A binder at this site on an EthD family reductase from a Dehalococcoidia bacterium faced a mixed surface: acidic side chains, costly to bury without polar partners, lay among nonpolar ones. The binder was an antibody Fv. All structures and binding outcomes were computed, and none had experimental support.

Target: MLTDMKCLFVVMMDIDEDKEADFNRVYDEEHIPILLQVPGVIDAARFKTSTEGAPKYVAIYEVENADVPESDAFREASDIGEWAPKIRPFTKNRSRIIYERI

Starting design: VH: QVQLPESGPRLVKPSETLSLTCSVSGESPYHEYLSNTWIRQHPGKGLEWIGNIHYNGSTNYSPSLKTRLTISIDTSKNQFYLRLNSATAADTAVYYCARAWVGRLRSKYYYETMFVWGQGTTVTVSS VL: DIVMTQSPLSLPVTPGEPASISCRSSQSLVSSVGFILLDWYLQKPGQSPQLLIYLVSVRFSGVPDRFSGSGSGTYFTLKISRVEAEDVGVYYCMQSLQFPPTFGQGTKVEIK

This is the structural model for those sequences.
């Protein structure tokens, strides 16, 4: 339930058009499933926008607290598999923002 | 599209050194989360992890083989090597090389997943 | 070393039906940072092994969605929802939590 969420980790980025298919496949089939195994990651979903001036893609993670995205487990999970060698070098306009419930 | 053909002598005499080469081809660059790994399979048996080497030259060896085993890499040729000294009939197996994802060097846990395997080469140790 | 025990060792199957293979570890495969370090490999007849599933449940690129992995702690399952003839071969689980990595003894899946 949205009303029960305590903390969000929001990651936005763009990707080169010729890498977009691989980006979406690896993100959804590998990267998100791996990050969901990290202690303190509760749920995750990805969205896209057609709004000009914003990064096209966002991944939203519900996390237990603001320390989770900074944990060794989260950092190590983000490097596993195809993401780091095949996808990450082609990502652009990345932002990583932690939001806590008021 | 990474390929890992293994090569070397198929017959080795007891007490001699078993030497194999794995040639790496394809578009994969060296990366701190990648290793080159040797695995073997004895006749009619399952798989046995032998050892690996990271792009920075550091190695991990199976404790049962450690005293006889050397794994090395030549980055200019995109090759990595297995040497197993003092071969016995117990070393008869199919030898595979593989590329694996590994954990950070500073991690408190081990981690290895072999995502690409070579075709394998059969080595017989016999007089 | 962590001992990996597979069951059954031989699994005759009928195409179109489900299949299930289990793997037990002699100790927990949960890493100090929370990952569960259990992989599945398939060795088809006359071929080298290939990765199917890693970290318990993550399918490797190109692996059909009829393959799924699950499990916790020391007990893990690979399921094939509808077996196809190309799925025959020997399935291995492997742990990589504790050095050295160790494999299960294999489960031979064949058409009956």

Numbering runs sequentially along each chain. Binder residues are marked heavy or light; unmarked residues are the target's.

The first mutant put arginine in place of heavy Tyr33, isoleucine in place of light Phe35 and lysine in place of light Tyr54. The tyrosines had hydrogen-bonded to Asp79 and Glu30 respectively, and the phenylalanine had covered a patch including Val38, Ala77 and Ile80. Against the start, the predicted outcome was a loss. No reliable pose emerged to explain it.

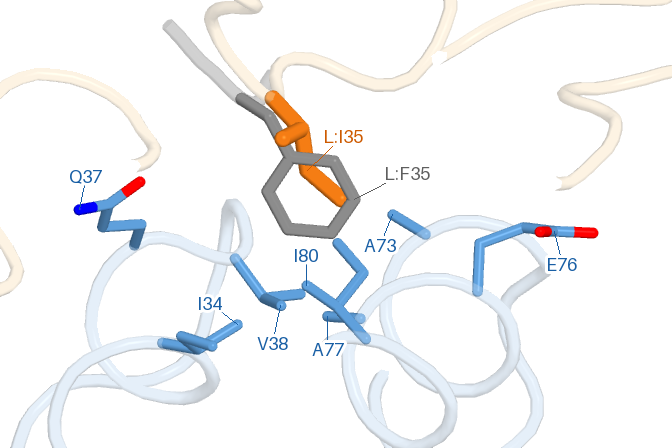
Light Phe35 to isoleucine near Val38, Ala77 and Ile80, with the old side chain gray, the new orange and target residues blue. Throughout, dashed lines are the polar contacts of just the one model drawn; the text counts only contacts that most of the models share.

Threonine in place of light Ser61 altered a hydrogen-bond partner of Arg25. The modelled complex was about as stable. Threonine kept the hydroxyl and the bond.

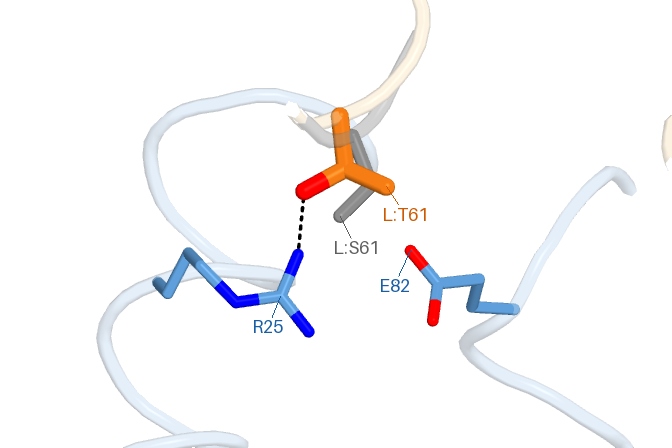
Light Ser61 to threonine, with Arg25 and Glu82.

Next came tyrosine in place of heavy Arg104, phenylalanine in place of heavy Tyr111 and asparagine in place of light Tyr54, which had respectively salt-bridged Asp79, contacted Ile80 and bonded to Glu30. Predicted binding weakened sharply. The pose was too uncertain to suggest why.

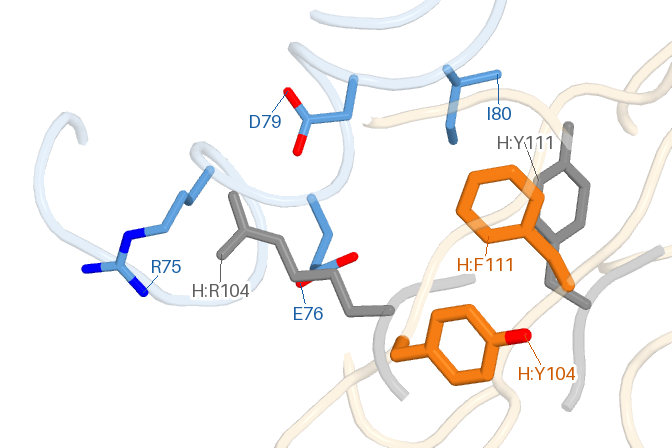
Heavy Arg104 to tyrosine and Tyr111 to phenylalanine, with Glu76, Asp79 and Ile80.

Tyrosine in place of heavy Trp101, which lay against Gly81 and Glu82, came with asparagine for light Ser57, which grazed Gln37, and tyrosine for light Ser61, Arg25's partner. According to the prediction, the mutant held the target about equally well. Heavy Tyr101 preserved the packing, light Tyr61 leaned on Arg25, and light Asn57 made no lasting contact.

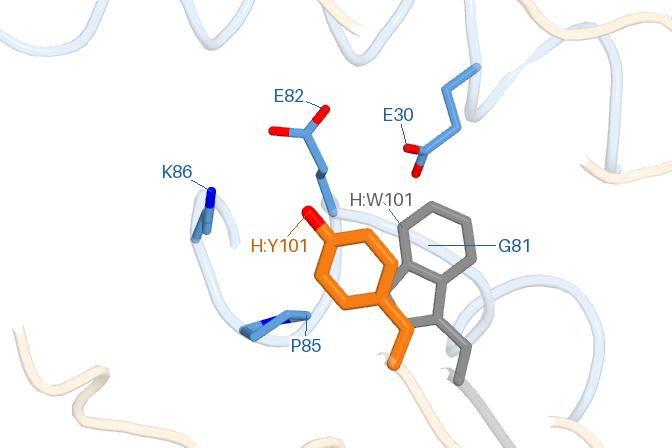
Heavy Trp101 to tyrosine, with Gly81 and Glu82.

Lysine in place of heavy Tyr33 changed a hydrogen-bond partner of Asp79. The computed outcome was a wash. Lysine salt-bridged Asp79 while heavy Arg104 lost its own bridge, so one charge pair may simply have replaced another.

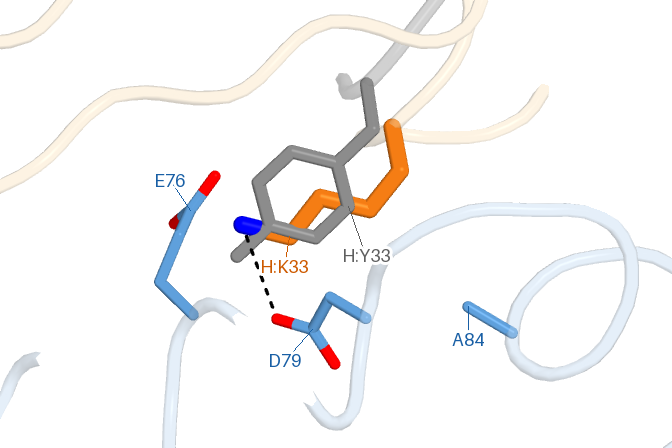
Heavy Tyr33 to lysine, with Glu76, Asp79 and Ala84.

Glycine in place of heavy Tyr33 removed the side chain facing Asp79. This greatly destabilized the modelled complex, leaving no trustworthy pose. Since lysine was tolerated, reaching Asp79 or restraining the loop probably mattered more than the ring.

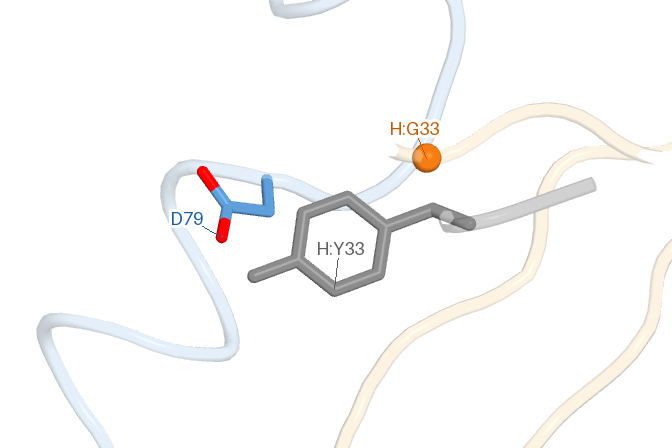
Heavy Tyr33 to glycine, with Asp79.

Tyrosine went in place of heavy Leu34, a CDR-H1 residue without steady target contact. Predicted binding improved greatly. The ring packed against Glu82 and Pro85 and the residue hydrogen-bonded to Glu82, apparently outweighing lost bonds to Asp79 and Glu30. This became the best design so far.

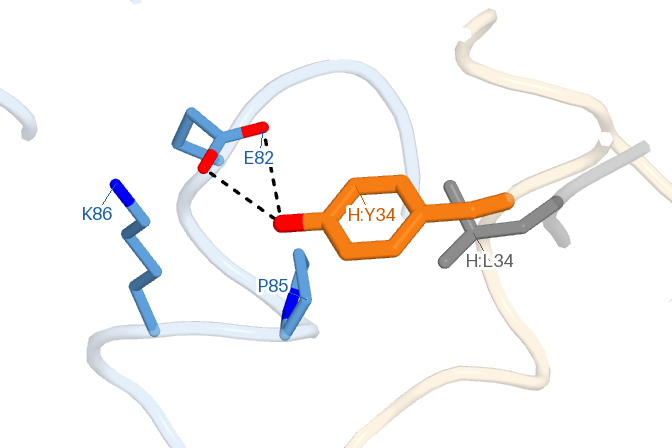
Heavy Leu34 to tyrosine, with Glu82, Pro85 and Lys86.

Leucine in place of light Val58 lengthened a side chain resting on Pro33. The mutant was predicted to hold the target no better or worse. Leucine also reached Ile34 and Gln37, perhaps offset by hydrogen bonds lost at Glu76 and Arg25.

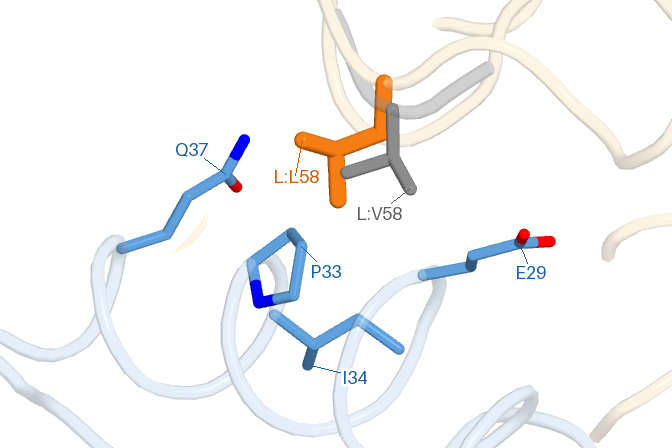
Light Val58 to leucine, with Pro33, Ile34 and Gln37.

In CDR-H3, valine went in place of heavy Trp101, now bonded to Glu82, alanine in place of heavy Leu105, which lacked steady contact, and lysine in place of heavy Tyr109, bonded to Glu76. Against the best design so far, the computed outcome was a large loss. Valine touched only Gly81, the other two made no steady contact, and heavy Tyr34 lost its Glu82 bond. Unpaired carboxylates were a plausible cause.

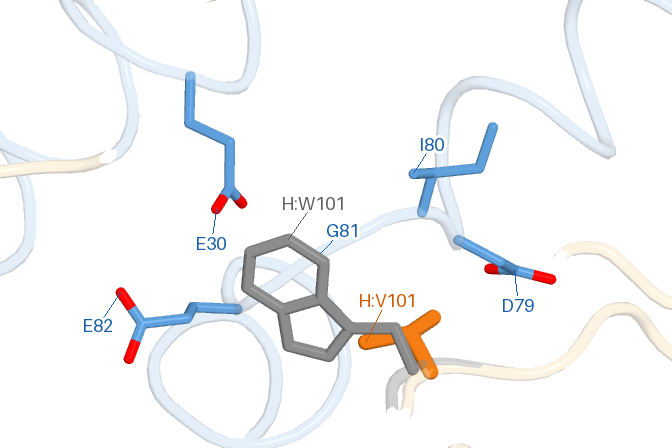
Heavy Trp101 to valine, with Gly81 and Glu82.

Serine in place of the unengaged heavy Leu105 accompanied threonine for light Val33, on Ala73, and isoleucine for light Val58, on Pro33. Together they stabilized the modelled complex and were carried forward. Threonine added packing on Asp72 and a hydrogen bond to Glu76, isoleucine reached Ile34, and serine stayed unengaged. Either addition could have helped.

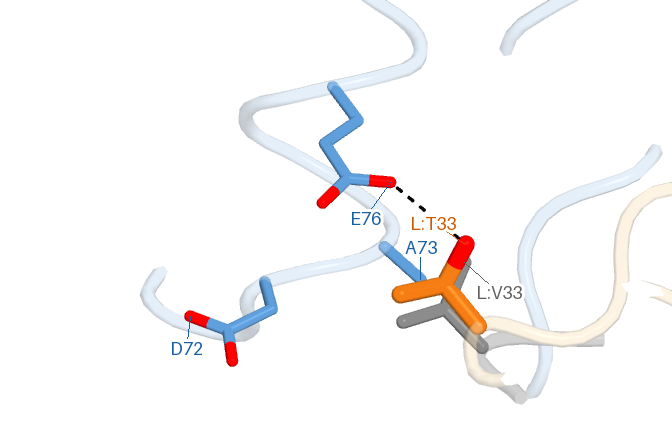
Light Val33 to threonine, with Asp72, Ala73 and Glu76.

Phenylalanine in place of heavy Tyr33, on Asp79, Ala84 and Pro85, came with methionine for heavy Phe115, on Glu82, and glutamate for light Tyr54, a framework residue on Ile34. Predicted binding weakened greatly. The heavy replacements kept most of their contacts, but the glutamate sat near Glu30, suggesting repulsion, and Glu82 lost its bonds to heavy Tyr34 and heavy Trp101.

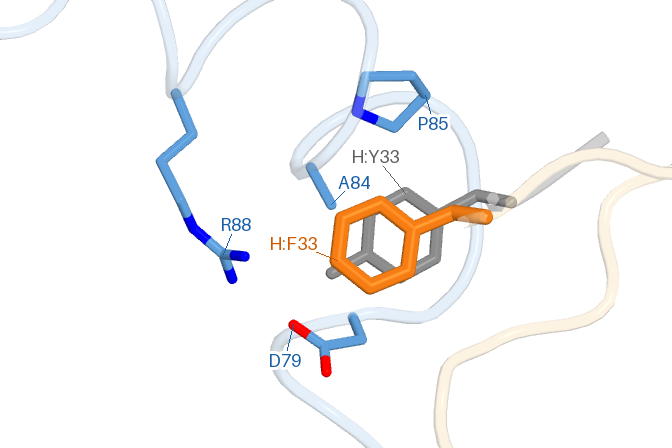
Heavy Tyr33 to phenylalanine, with Asp79, Ala84 and Pro85.

Isoleucine went in place of light Leu55, which contacted Ile34 and Ile80 and made a backbone hydrogen bond to Gln37. The prediction made the binder worse at holding the target. Only the Ile80 contact survived there, and heavy-chain bonds to Glu82 disappeared. Branching nearer the backbone probably fitted poorly.

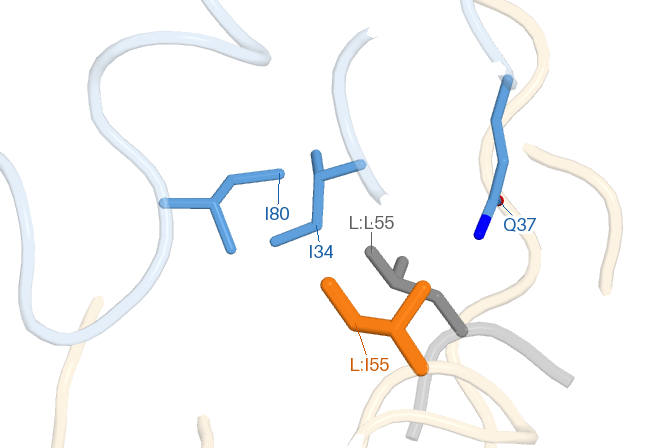
Light Leu55 to isoleucine, with Ile34, Gln37 and Ile80.

Serine in place of heavy Tyr34 and phenylalanine in place of heavy Trp101 changed Glu82's hydrogen-bond partners, while glycine replaced light Ser61, which brushed Arg25 and Glu29. The predicted outcome was a large loss. Serine lost contact, phenylalanine packed without bonding, and glycine contributed little, again pointing to an unsatisfied Glu82.

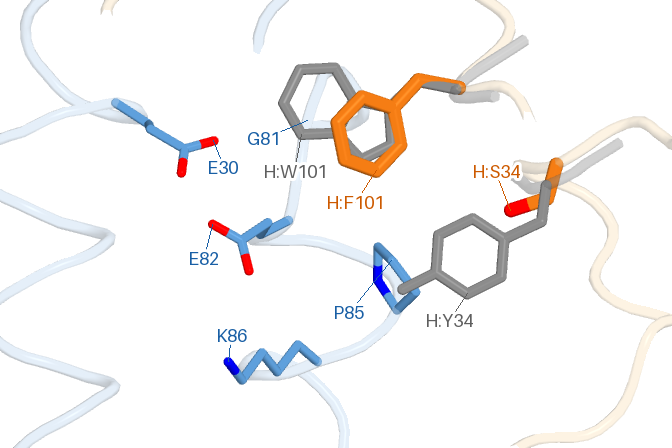
Heavy Trp101 to phenylalanine and Tyr34 to serine, with Gly81, Glu82 and Pro85.

Isoleucine went in place of heavy Arg104, which bridged Asp79 but lay near Arg88, with leucine for heavy Tyr111, on Ile80, and histidine for heavy Phe115, on Glu82. The mutations stabilized the computed complex, giving a new best design so far. Leucine kept the Ile80 contact, while isoleucine and histidine only skimmed the target. Heavy Tyr33 bonded to Asp79 again and heavy Ser105 to Glu76, replacing other Glu76 bonds. Relief of repulsion from Arg88 may have contributed, though no mutation was tested alone.

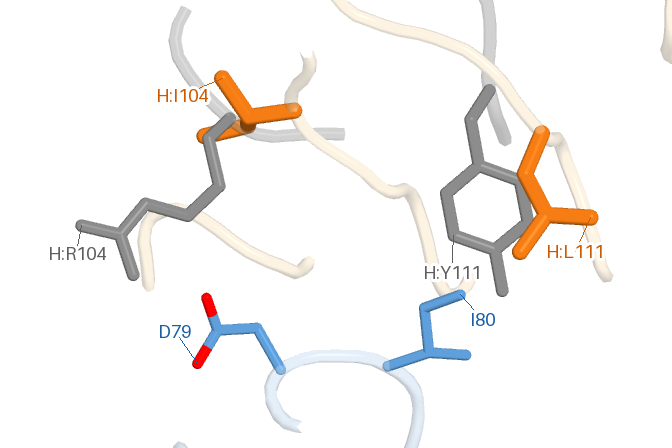
Heavy Tyr111 to leucine and Arg104 to isoleucine, with Asp79 and Ile80.

Arginine in place of heavy Tyr33 and aspartate in place of heavy Tyr34 changed partners of Asp79 and Glu82 respectively, and glutamate replaced light Thr33, on Ala73. Predicted binding weakened sharply. Arginine salt-bridged Asp79, but the pose shifted, aspartate found no steady contact and glutamate hardly touched the target. Added acids probably suited this acidic surface badly.

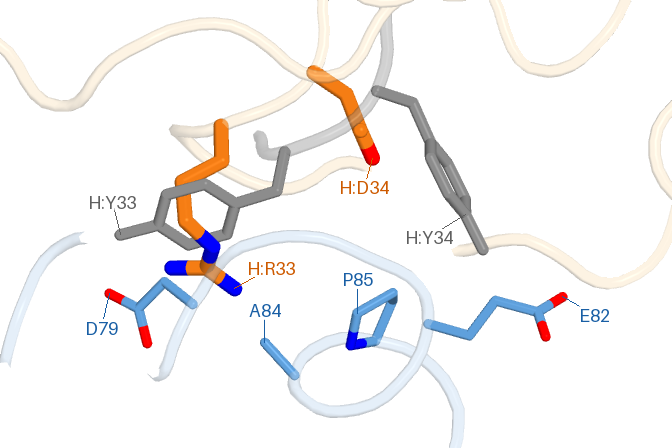
Heavy Tyr33 to arginine and Tyr34 to aspartate, with Asp79, Glu82 and Pro85.

Those same tyrosines changed again, with threonine in place of heavy Tyr33 and phenylalanine in place of heavy Tyr34, plus glutamate for light Tyr54, on Ile34. The mutant was predicted to hold the target far less well. Threonine only grazed Asp79, phenylalanine kept Pro85 but lost Glu82, and glutamate again approached Glu30. Lost bonds and repulsion were both plausible causes.

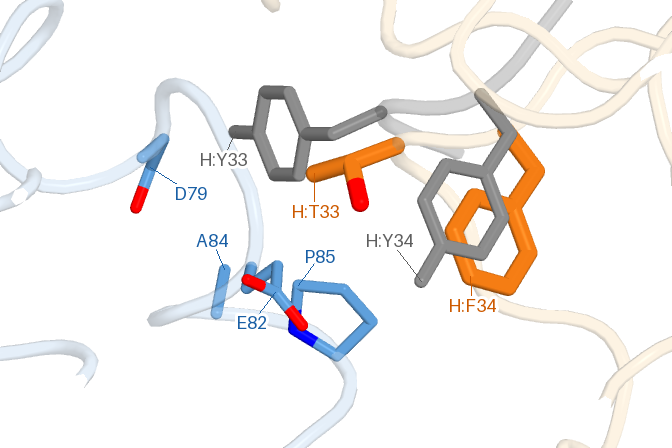
Heavy Tyr33 to threonine and Tyr34 to phenylalanine, with Asp79, Glu82 and Pro85.

Tyrosine in place of heavy His31, on Ala84 and Pro85, came with valine for heavy Arg106, which brushed Glu76, and tyrosine for light Phe35, on Gln37, Val38, Ala73 and Ala77. The computed outcome was a loss. Valine made no steady contact, but both tyrosines kept the packing, and light Tyr35 added a bond to Ala73's backbone. The contacts did not explain the decline.

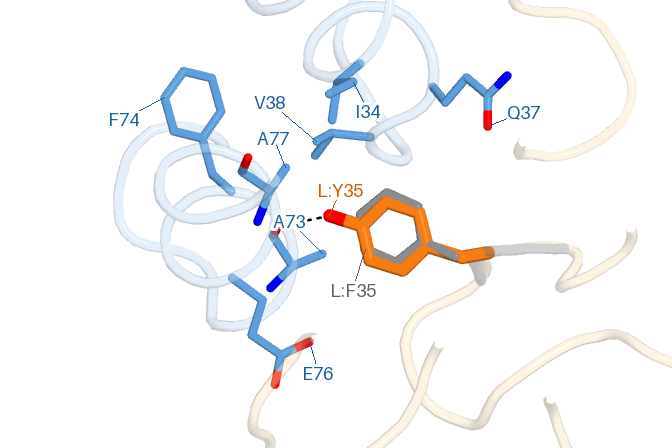
Light Phe35 to tyrosine, with Gln37, Val38, Ala73 and Ala77.

The best design overall carried Tyr34, Ile104, Ser105, Leu111 and His115 as heavy mutations, and Thr33 and Ile58 as light ones. Its predicted binding far exceeded the start's, with a confidently modelled interface.

Final design: VH: QVQLPESGPRLVKPSETLSLTCSVSGESPYHEYYSNTWIRQHPGKGLEWIGNIHYNGSTNYSPSLKTRLTISIDTSKNQFYLRLNSATAADTAVYYCARAWVGISRSKYYLETMHVWGQGTTVTVSS VL: DIVMTQSPLSLPVTPGEPASISCRSSQSLVSSTGFILLDWYLQKPGQSPQLLIYLVSIRFSGVPDRFSGSGSGTYFTLKISRVEAEDVGVYYCMQSLQFPPTFGQGTKVEIK

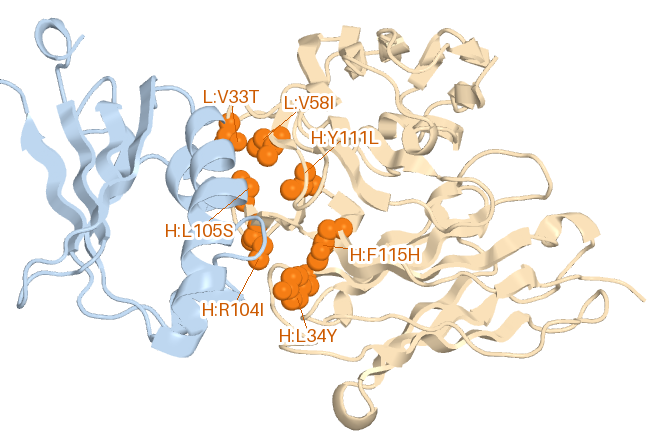
The final complex, target pale blue and binder pale orange, with side chains differing from the start as orange spheres.

The predictions favored aromatic hydrogen-bond donors around Glu82: tyrosine at heavy 34, the only lone mutation that gave a gain, and tryptophan at heavy 101, though tyrosine had been tolerated there earlier. Heavy 33 suited a long polar side chain reaching Asp79, and heavy Ser105 supplied a partner for Glu76. Nonpolar packing carried much of the rest: light Phe35 on Val38 and Ala77, light Tyr54, Leu55 and Ile58 around Ile34, and heavy Leu111 on Ile80. Light 61 was permissive, and salt bridges to Asp79 were dispensable. The predictions disfavored glycine at heavy 33, isoleucine at light 55 and, on evidence from combined mutations, acids near the target's carboxylates or losing Glu82's hydrogen-bond partners.